Substitutions in a nanobody against a FlgD/Vpr Ig-like domain

The target was the FlgD/Vpr Ig-like domain-containing protein from Bacteroides sp. SM23_62: MVPNEFELGQNYPNPFNPTTHIQYAIARTADVSLSIFDLMGREIKTLVSDKKSQGSYTAIWDGTDNTGQKVASGIYFYRLKSDGITLTKRMVLLR

The starting nanobody, numbered sequentially along its chain, was: EVQLVESGGGLVQPGGSLRLSCAASGFTSSSASMAWFRQAPGKEREGVSGIELSDGKTYYADSVKGRFTISSDNAKNTVYLQMNSLRPEDTAVYYCARIPFGLEDFRDEELFVYWGKGTLVTVSS

Here is the predicted structure of the unmutated complex.
Amino acid sequence: MVPNEFELGQNYPNPFNPTTHIQYAIARTADVSLSIFDLMGREIKTLVSDKKSQGSYTAIWDGTDNTGQKVASGIYFYRLKSDGITLTKRMVLLR
Amino acid sequence: EVQLVESGGGLVQPGGSLRLSCAASGFTSSSASMAWFRQAPGKEREGVSGIELSDGKTYYADSVKGRFTISSDNAKNTVYLQMNSLRPEDTAVYYCARIPFGLEDFRDEELFVYWGKGTLVTVSS
């Protein structure tokens, strides 16, 4: 029930338009960053940036950048960074 | 336009050597990584080797360690795979692939968004 490993789930739905959910697990209290990146590796949205206790969480992305502007259809990456661990997955936005 | 173009495939006898090249164009990220994958007939595509372009750190599948060497020439935006002591089991179409991040697992092909069209390597008497 309580996660013993850091985990990053595949977003759902995928492909999505324009909203998707990302489940992740934190194995022990740590600073957590979950961000969206474009194909060139540029950060376009920060979904999570704070300290999280051990547990399972869900983040939601609505297909916008940090200024609230819609991003184009395409492939994006999302990356979880916490406690020296980095996990990356990709997703497809189809408007 | 971004492109990856493989070259250097061909027919070689067992025990022989080949050097594959992957020329990249249209990319701007210095923190990217490149990997070689291969797909033999009737098999799933598998990761062979990877390199982080920022620091030159390299990775190899156990089946090729000691025989294959990956390297990069960042000035030419080209990655190489030197394949020595080739075996019939190395026969496959070899693909280069690119991700705009450091490598977490060079074998995880779903993370790679840019792919070349492949170059055929045949190891046969």

All structures and effects on binding described here were computed, and none was measured in a laboratory.

1. Tyr114 to Trp changed a CDR3 residue that only grazed the target's Leu39 and Met40. Under this substitution, predicted binding was better. The tryptophan packed against Leu39, probably because its larger ring reached that hydrophobic side chain more easily. This variant became the parent sequence.

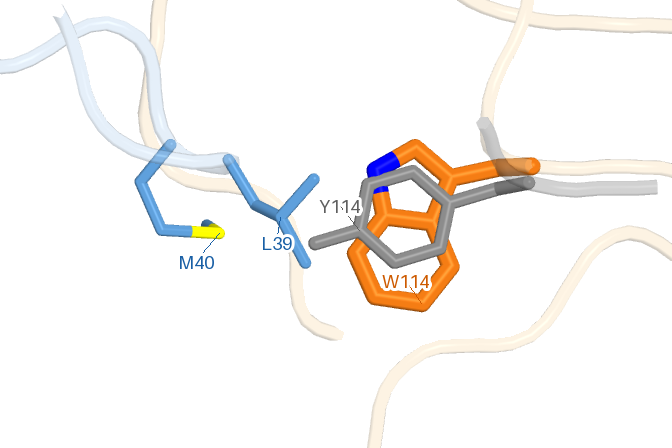
Tyr114 to Trp beside Leu39 and Met40, with the old side chain gray, the new one orange and target residues blue. Each close-up shows one of several predicted models, with close polar atoms joined by dashes; only those that persist from model to model count as bonds in the text.

2. Phe101 to Met replaced a CDR3 ring lying against the target's Phe37, Gly41, Phe77, Arg79 and Thr88. Introduced into this binder, it was a predicted setback and was dropped. Methionine kept Phe37, Phe77 and Thr88, but the binder's Pro100 lost target Met40 and its Glu104 lost side-chain contact with Thr88. The slimmer residue apparently covered less of the patch in this setting.

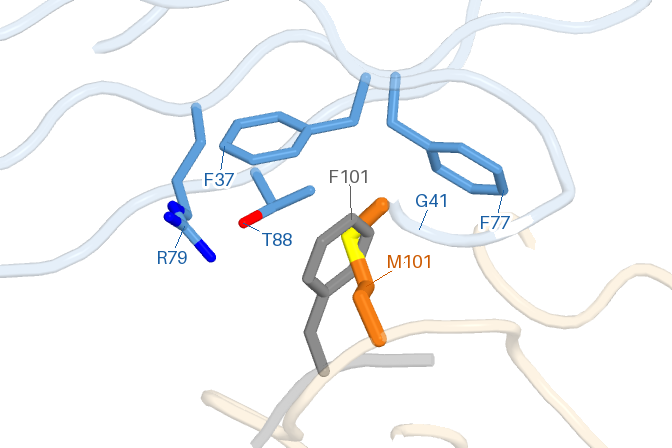
Phe101 to Met among target Phe37, Gly41, Phe77, Arg79 and Thr88.

3. Glu110 to Gln removed the charge from a CDR3 residue whose backbone hydrogen-bonded to target Arg90. Following this change, the binder was expected to bind about as tightly as the parent sequence, which stayed in place. The bond persisted, as suits an interaction made by the main chain.

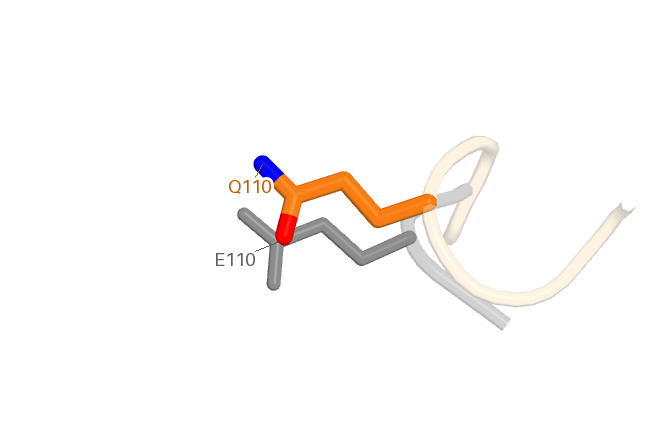
Glu110 to Gln, with no target residue near enough to be drawn.

4. Phe101 to Ser and Glu110 to Asp altered the ring on the target's Phe37 and Phe77 and the residue bonded to Arg90. Predicted binding went down sharply, and the pair was discarded. The binder could not be placed reliably. A small, polar serine would leave the aromatic patch uncovered, though the aspartate may have contributed.

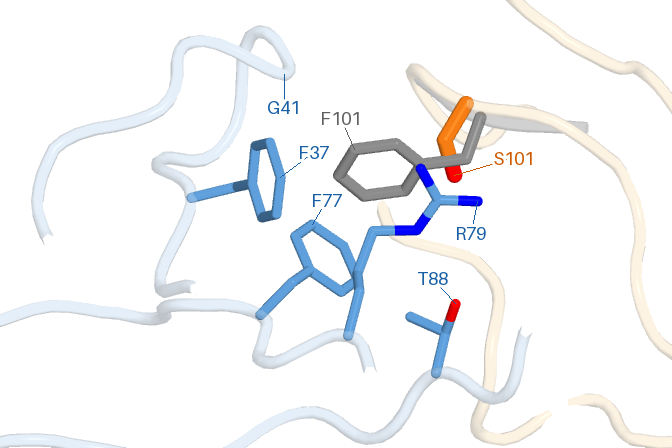
Phe101 to Ser, laid onto the earlier pose, near target Phe37, Phe77 and Arg79.

5. Val113 to Ser changed a CDR3 residue nestled against the target's Leu39, Ile75, Phe77 and Arg90. Modelled binding was worse, so valine stayed. Serine touched only Phe77, while the binder's Ile99 and Leu111 lost target Phe77 and Lys89, respectively. Valine's methyl groups probably suited this largely hydrophobic spot and steadied the neighbouring contacts.

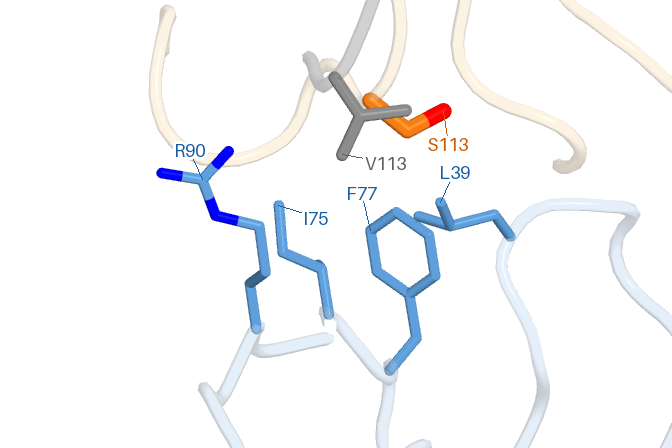
Val113 to Ser near target Leu39, Ile75, Phe77 and Arg90.

6. Phe101 to Glu, Leu111 to Asp and Phe112 to Glu made three CDR3 residues acidic. Phe101 had covered the target's aromatic patch, Leu111 had rested on Thr88 and Lys89, and Phe112 had brushed Arg90. Together they were a large predicted setback and were rejected. No dependable pose emerged, suggesting that nearby target lysine and arginines could not compensate for the lost hydrophobic surface.

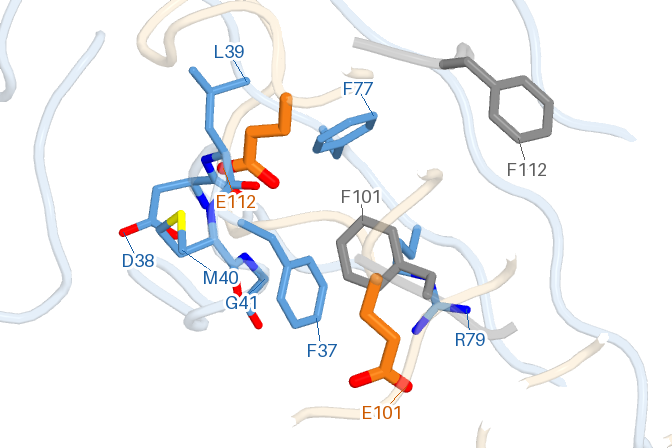
Phe101 to Glu and Phe112 to Glu, laid onto the earlier pose, with target Phe37, Met40, Phe77 and Arg79.

7. Ser29 to Asn, in CDR1, accompanied Phe101 to Tyr. The serine had just reached target Met40, and the phenylalanine had lain on Phe37 and Phe77. The variant was expected to bind far less tightly and was set aside. Its placement was uncertain, and this pair alone could not show which substitution was responsible.

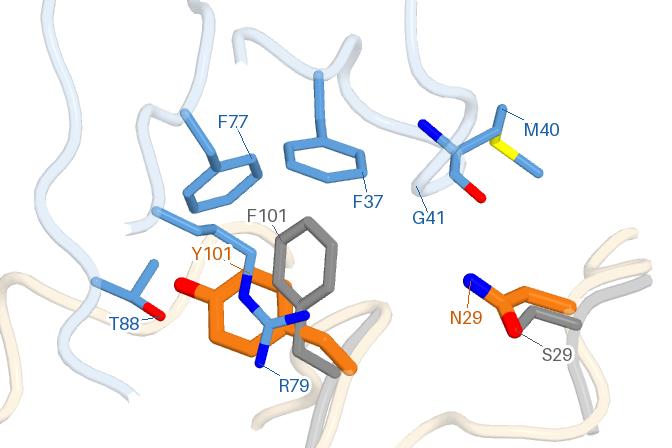
Phe101 to Tyr and Ser29 to Asn, laid onto the earlier pose, near target Phe37, Met40 and Phe77.

8. Phe101 to Tyr, on its own, added a hydroxyl to the ring on the target's Phe37 and Phe77. Predicted binding fell steeply, and the parent sequence stood. Again there was no trustworthy pose, so tyrosine was enough to account for the previous result. Its hydroxyl may have lacked room or a hydrogen-bonding partner.

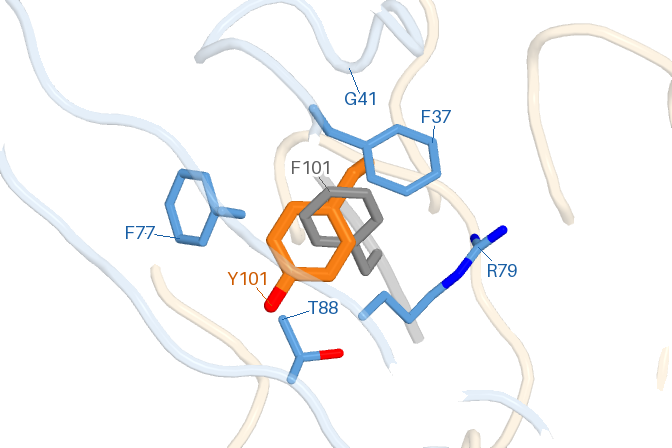
Phe101 to Tyr among target Phe37, Gly41, Phe77, Arg79 and Thr88.

9. Ser29 to Asn, Glu104 to Gly and Leu111 to Met came together. Ser29 had skimmed target Met40, Glu104 in CDR3 had touched Leu87 and hydrogen-bonded to Thr88, and Leu111 had lain on Thr88 and Lys89. Computed binding was worse, and none was kept. The pose was unreliable, perhaps because two contacts with the same target strand were disturbed at once.

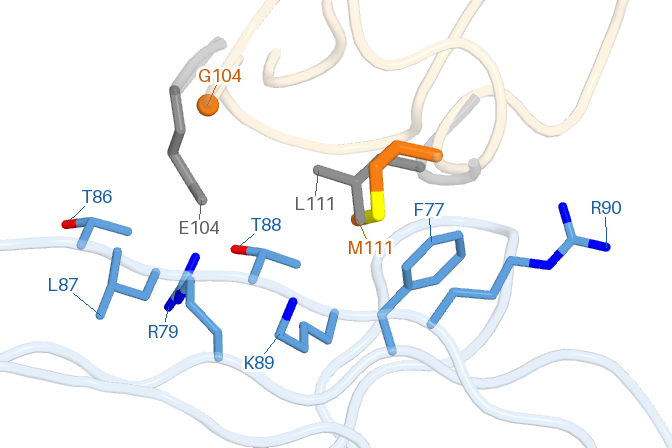
Leu111 to Met and Glu104 to Gly beside target Leu87, Thr88 and Lys89.

10. Ile99 to Thr, Phe101 to Met and Glu110 to Gln changed two CDR3 residues on target Phe77 and the one bonded to Arg90. The combination was a large predicted improvement and became the parent sequence. Thr99 only grazed Phe77, Met101 lay against Phe37, Phe77, Arg79 and Thr88, and Gln110 added hydrogen bonds to the backbone of Thr88 and Arg90. Some contacts of the binder's Pro100 and Leu111 disappeared. Singly, Met101 had been unfavorable and Gln110 neutral, so the smaller threonine may have let the loop settle differently, but it was never tested alone.

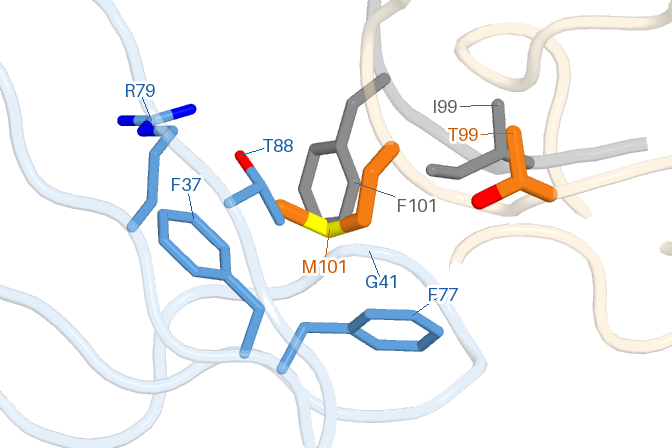
Phe101 to Met and Ile99 to Thr near target Phe37, Phe77, Arg79 and Thr88.

11. Ala32 to Gly in CDR1 and Leu103 to Asp in CDR3 replaced residues with no consistent target contact. The variant was expected to bind about as tightly as the parent sequence and was not adopted. Neither new residue engaged the target. The binder's Gly102 and Glu104 gained polar bonds to target Arg79 and Leu111 reached Phe77, while Met101 lost Arg79, so the changes may have cancelled.

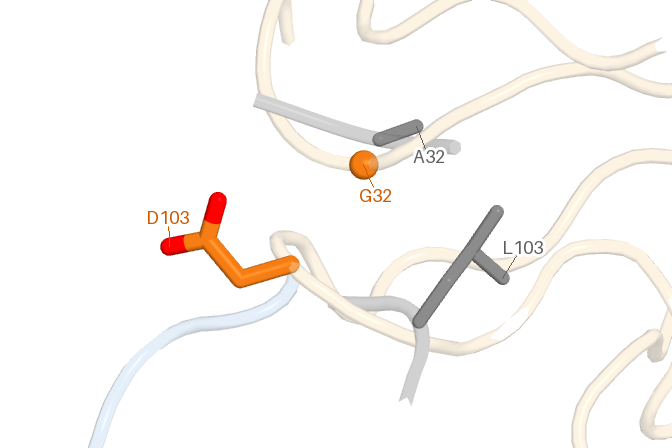
Ala32 to Gly and Leu103 to Asp, with no target residue within drawing range.

12. Leu103 to Asp was paired with Glu104 to Val. The leucine had made no lasting contact, whereas the glutamate had touched target Thr86 and Leu87 and hydrogen-bonded to Thr88. Predicted binding went up, and this became the parent sequence. Asp103 hydrogen-bonded to Thr86, the backbones of Gly102 and Asp103 bonded to target Arg79, and Leu111 gained Phe77 and Lys89. Val104 hardly reached Arg79. Since Asp103 had made no such bonds beside Glu104, removing the adjacent negative charge may have let it engage.

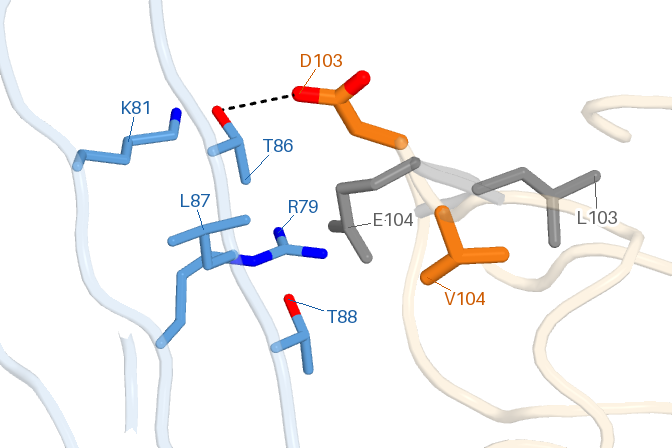
Glu104 to Val and Leu103 to Asp near target Arg79, Thr86, Leu87 and Thr88.

13. Pro100 to Gly and Gly102 to Asp changed a CDR3 proline resting on target Leu39 and Phe77 and a glycine whose backbone bonded to Arg79. Modelled binding was essentially unaffected, and the parent sequence was retained. Asp102 added a salt bridge to Arg79 and Trp114 reached target Met40, but Gly100 made only glancing contacts and Met101 lost Thr88. Weaker packing plausibly offset the new charge pair.

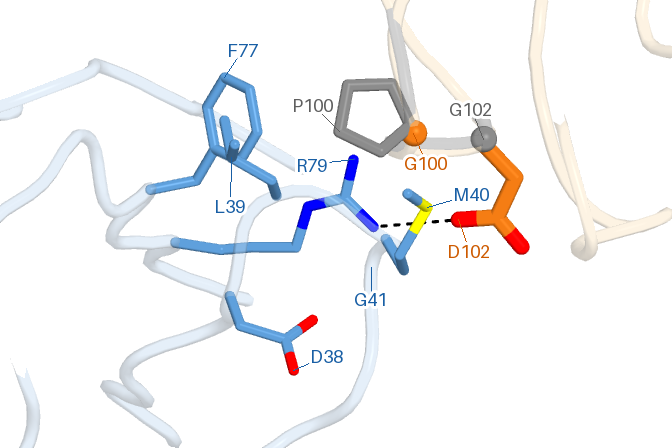
Pro100 to Gly and Gly102 to Asp near target Leu39, Phe77 and Arg79.

14. Trp114 to Ile replaced the ring lying on target Leu39. This was a predicted setback, and tryptophan stayed. Isoleucine made no stable contact, although the binder's Asp103 gained packing on Thr86. As with tyrosine earlier, reach seemed to matter, and hydrophobicity alone was insufficient.

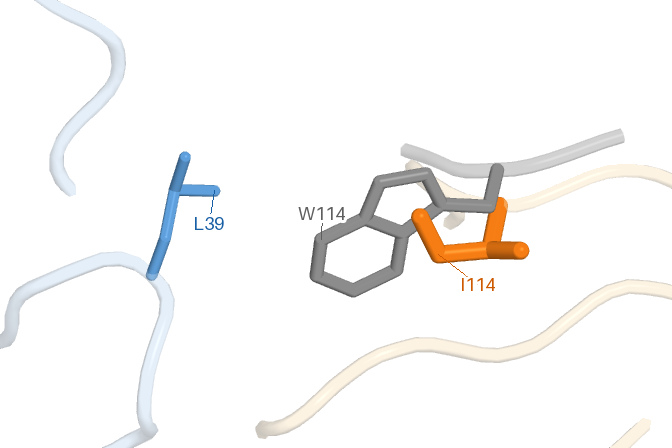
Trp114 to Ile beside target Leu39.

15. Leu111 to Val and Phe112 to Leu shrank a residue spanning target Phe77, Thr88 and Lys89 and one brushing Arg90. The variant was expected to bind less tightly and was dropped. Val111 kept only Thr88, Leu112 still brushed Arg90, and the binder's Gly102 and Asp103 lost their backbone bonds to Arg79. New contacts from Asp103 and Gln110 apparently fell short of compensating, though either substitution could have caused the loss.

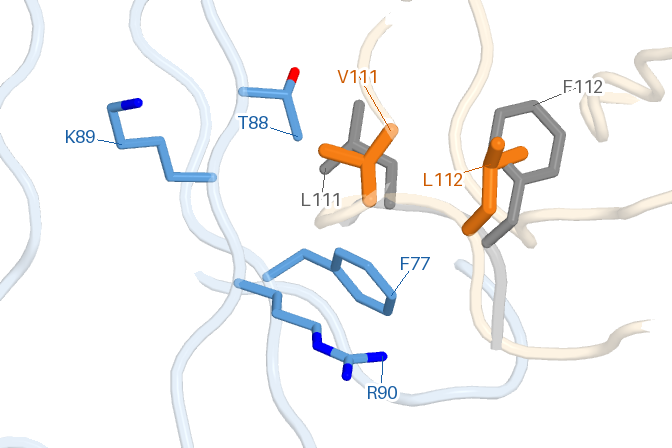
Leu111 to Val and Phe112 to Leu near target Phe77, Thr88, Lys89 and Arg90.

16. Pro100 to Trp enlarged the residue on target Leu39 and Phe77. Predicted binding went down markedly, so proline stayed. Tryptophan contacted Phe37, Met40, Gly41 and Phe77 and hydrogen-bonded to the Leu39 backbone, but the binder shifted. Its Met101 lost Phe37, and Asp103 lost its bonds to Arg79 and Thr86. The bulky ring seemed to win contacts by displacing the rest of the loop.

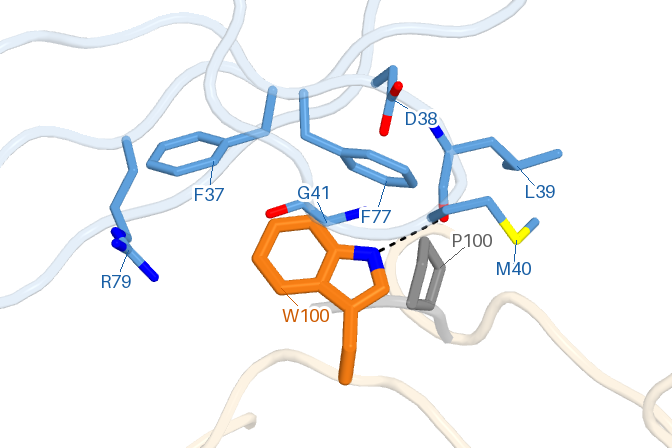
Pro100 to Trp among target Phe37, Leu39, Met40, Gly41 and Phe77.

17. Met101 to Leu, Gln110 to Ser and Leu111 to Asp altered the residue on the target's aromatic patch, the one bonded to Arg90 and the one spanning Phe77, Thr88 and Lys89. Computed binding was far worse, and all were discarded. No credible pose was found. A charge in place of Leu111 was a plausible cause, but was not isolated.

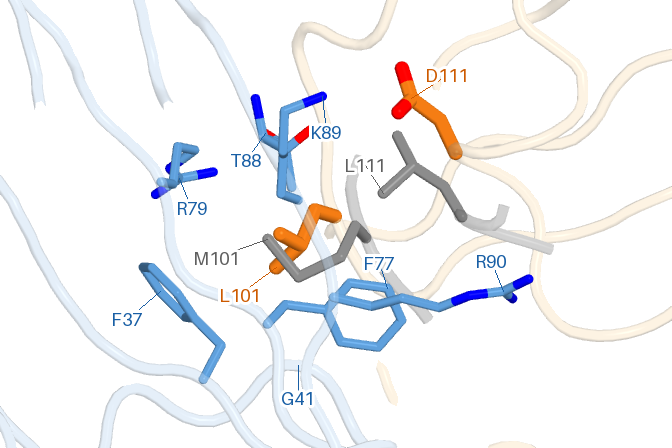
Met101 to Leu and Leu111 to Asp near target Phe37, Phe77, Thr88 and Lys89.

18. Phe112 to Gly removed a ring that scarcely met target Arg90. It was a large predicted setback and was not kept. The glycine backbone bonded to Arg90, while the binder's Asp103 gained packing on Thr86 and lost its bond to Arg79. These small changes hardly explained the result. Phenylalanine may have supported the shape of CDR3, which glycine would loosen.

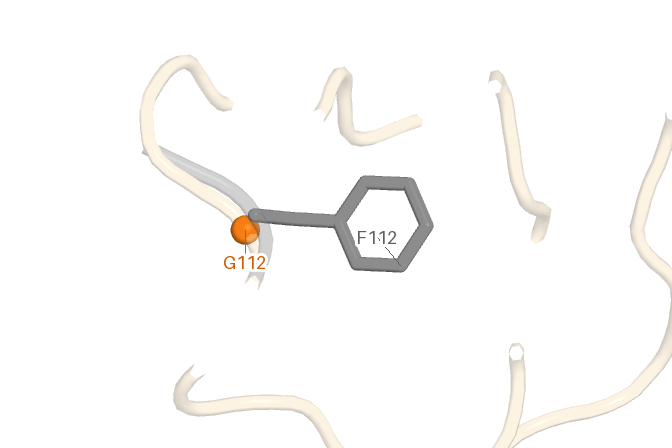
Phe112 to Gly, with no target residue close enough to appear.

19. Pro100 to Val, Leu111 to His and Val113 to Thr changed three residues touching target Phe77, with Pro100 and Val113 also on Leu39 and Leu111 on Thr88 and Lys89. The variant was expected to bind far less tightly and was rejected. It could not be positioned with confidence. Added polarity around Phe77 and the loss of proline's rigidity could both have contributed.

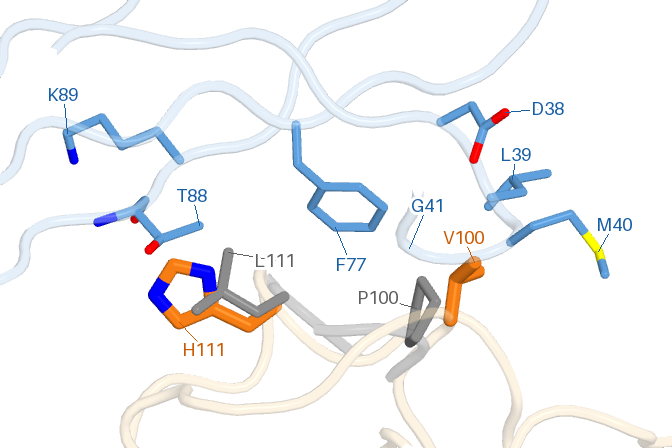
Pro100 to Val and Leu111 to His, laid onto the earlier pose, near target Leu39, Phe77, Thr88 and Lys89.

The best design was variant 12, carrying Ile99 to Thr, Phe101 to Met, Leu103 to Asp, Glu104 to Val, Glu110 to Gln and Tyr114 to Trp. It had a confidently modelled interface and far better predicted binding than the start.

Its sequence was: EVQLVESGGGLVQPGGSLRLSCAASGFTSSSASMAWFRQAPGKEREGVSGIELSDGKTYYADSVKGRFTISSDNAKNTVYLQMNSLRPEDTAVYYCARTPMGDVDFRDEQLFVWWGKGTLVTVSS

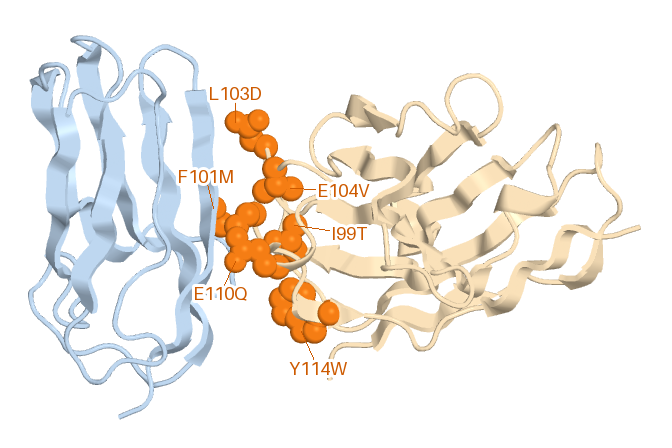
The final complex, with the target pale blue, the binder pale orange and side chains differing from the start as orange spheres.

For this target, the predictions favored a CDR3 that covered Phe37, Leu39 and Phe77 with closely fitting nonpolar side chains. On the binder, that meant a compact Pro100, a leucine-length residue at 111, valine at 113 and a far-reaching tryptophan at 114. Position 101 took phenylalanine or methionine, the latter favored in company with Thr99 and Gln110. Around this core, the preferred design bonded to target Arg79 through the backbones of Gly102 and Asp103, to Thr86 through Asp103 with Val104 beside it, and to Arg90 through the backbone of Gln110. The predictions argued against polar or charged groups in the hydrophobic core, even tyrosine's hydroxyl at 101, against tryptophan's bulk at 100, and against stripping away Phe112, which mattered despite its slight contact with the target.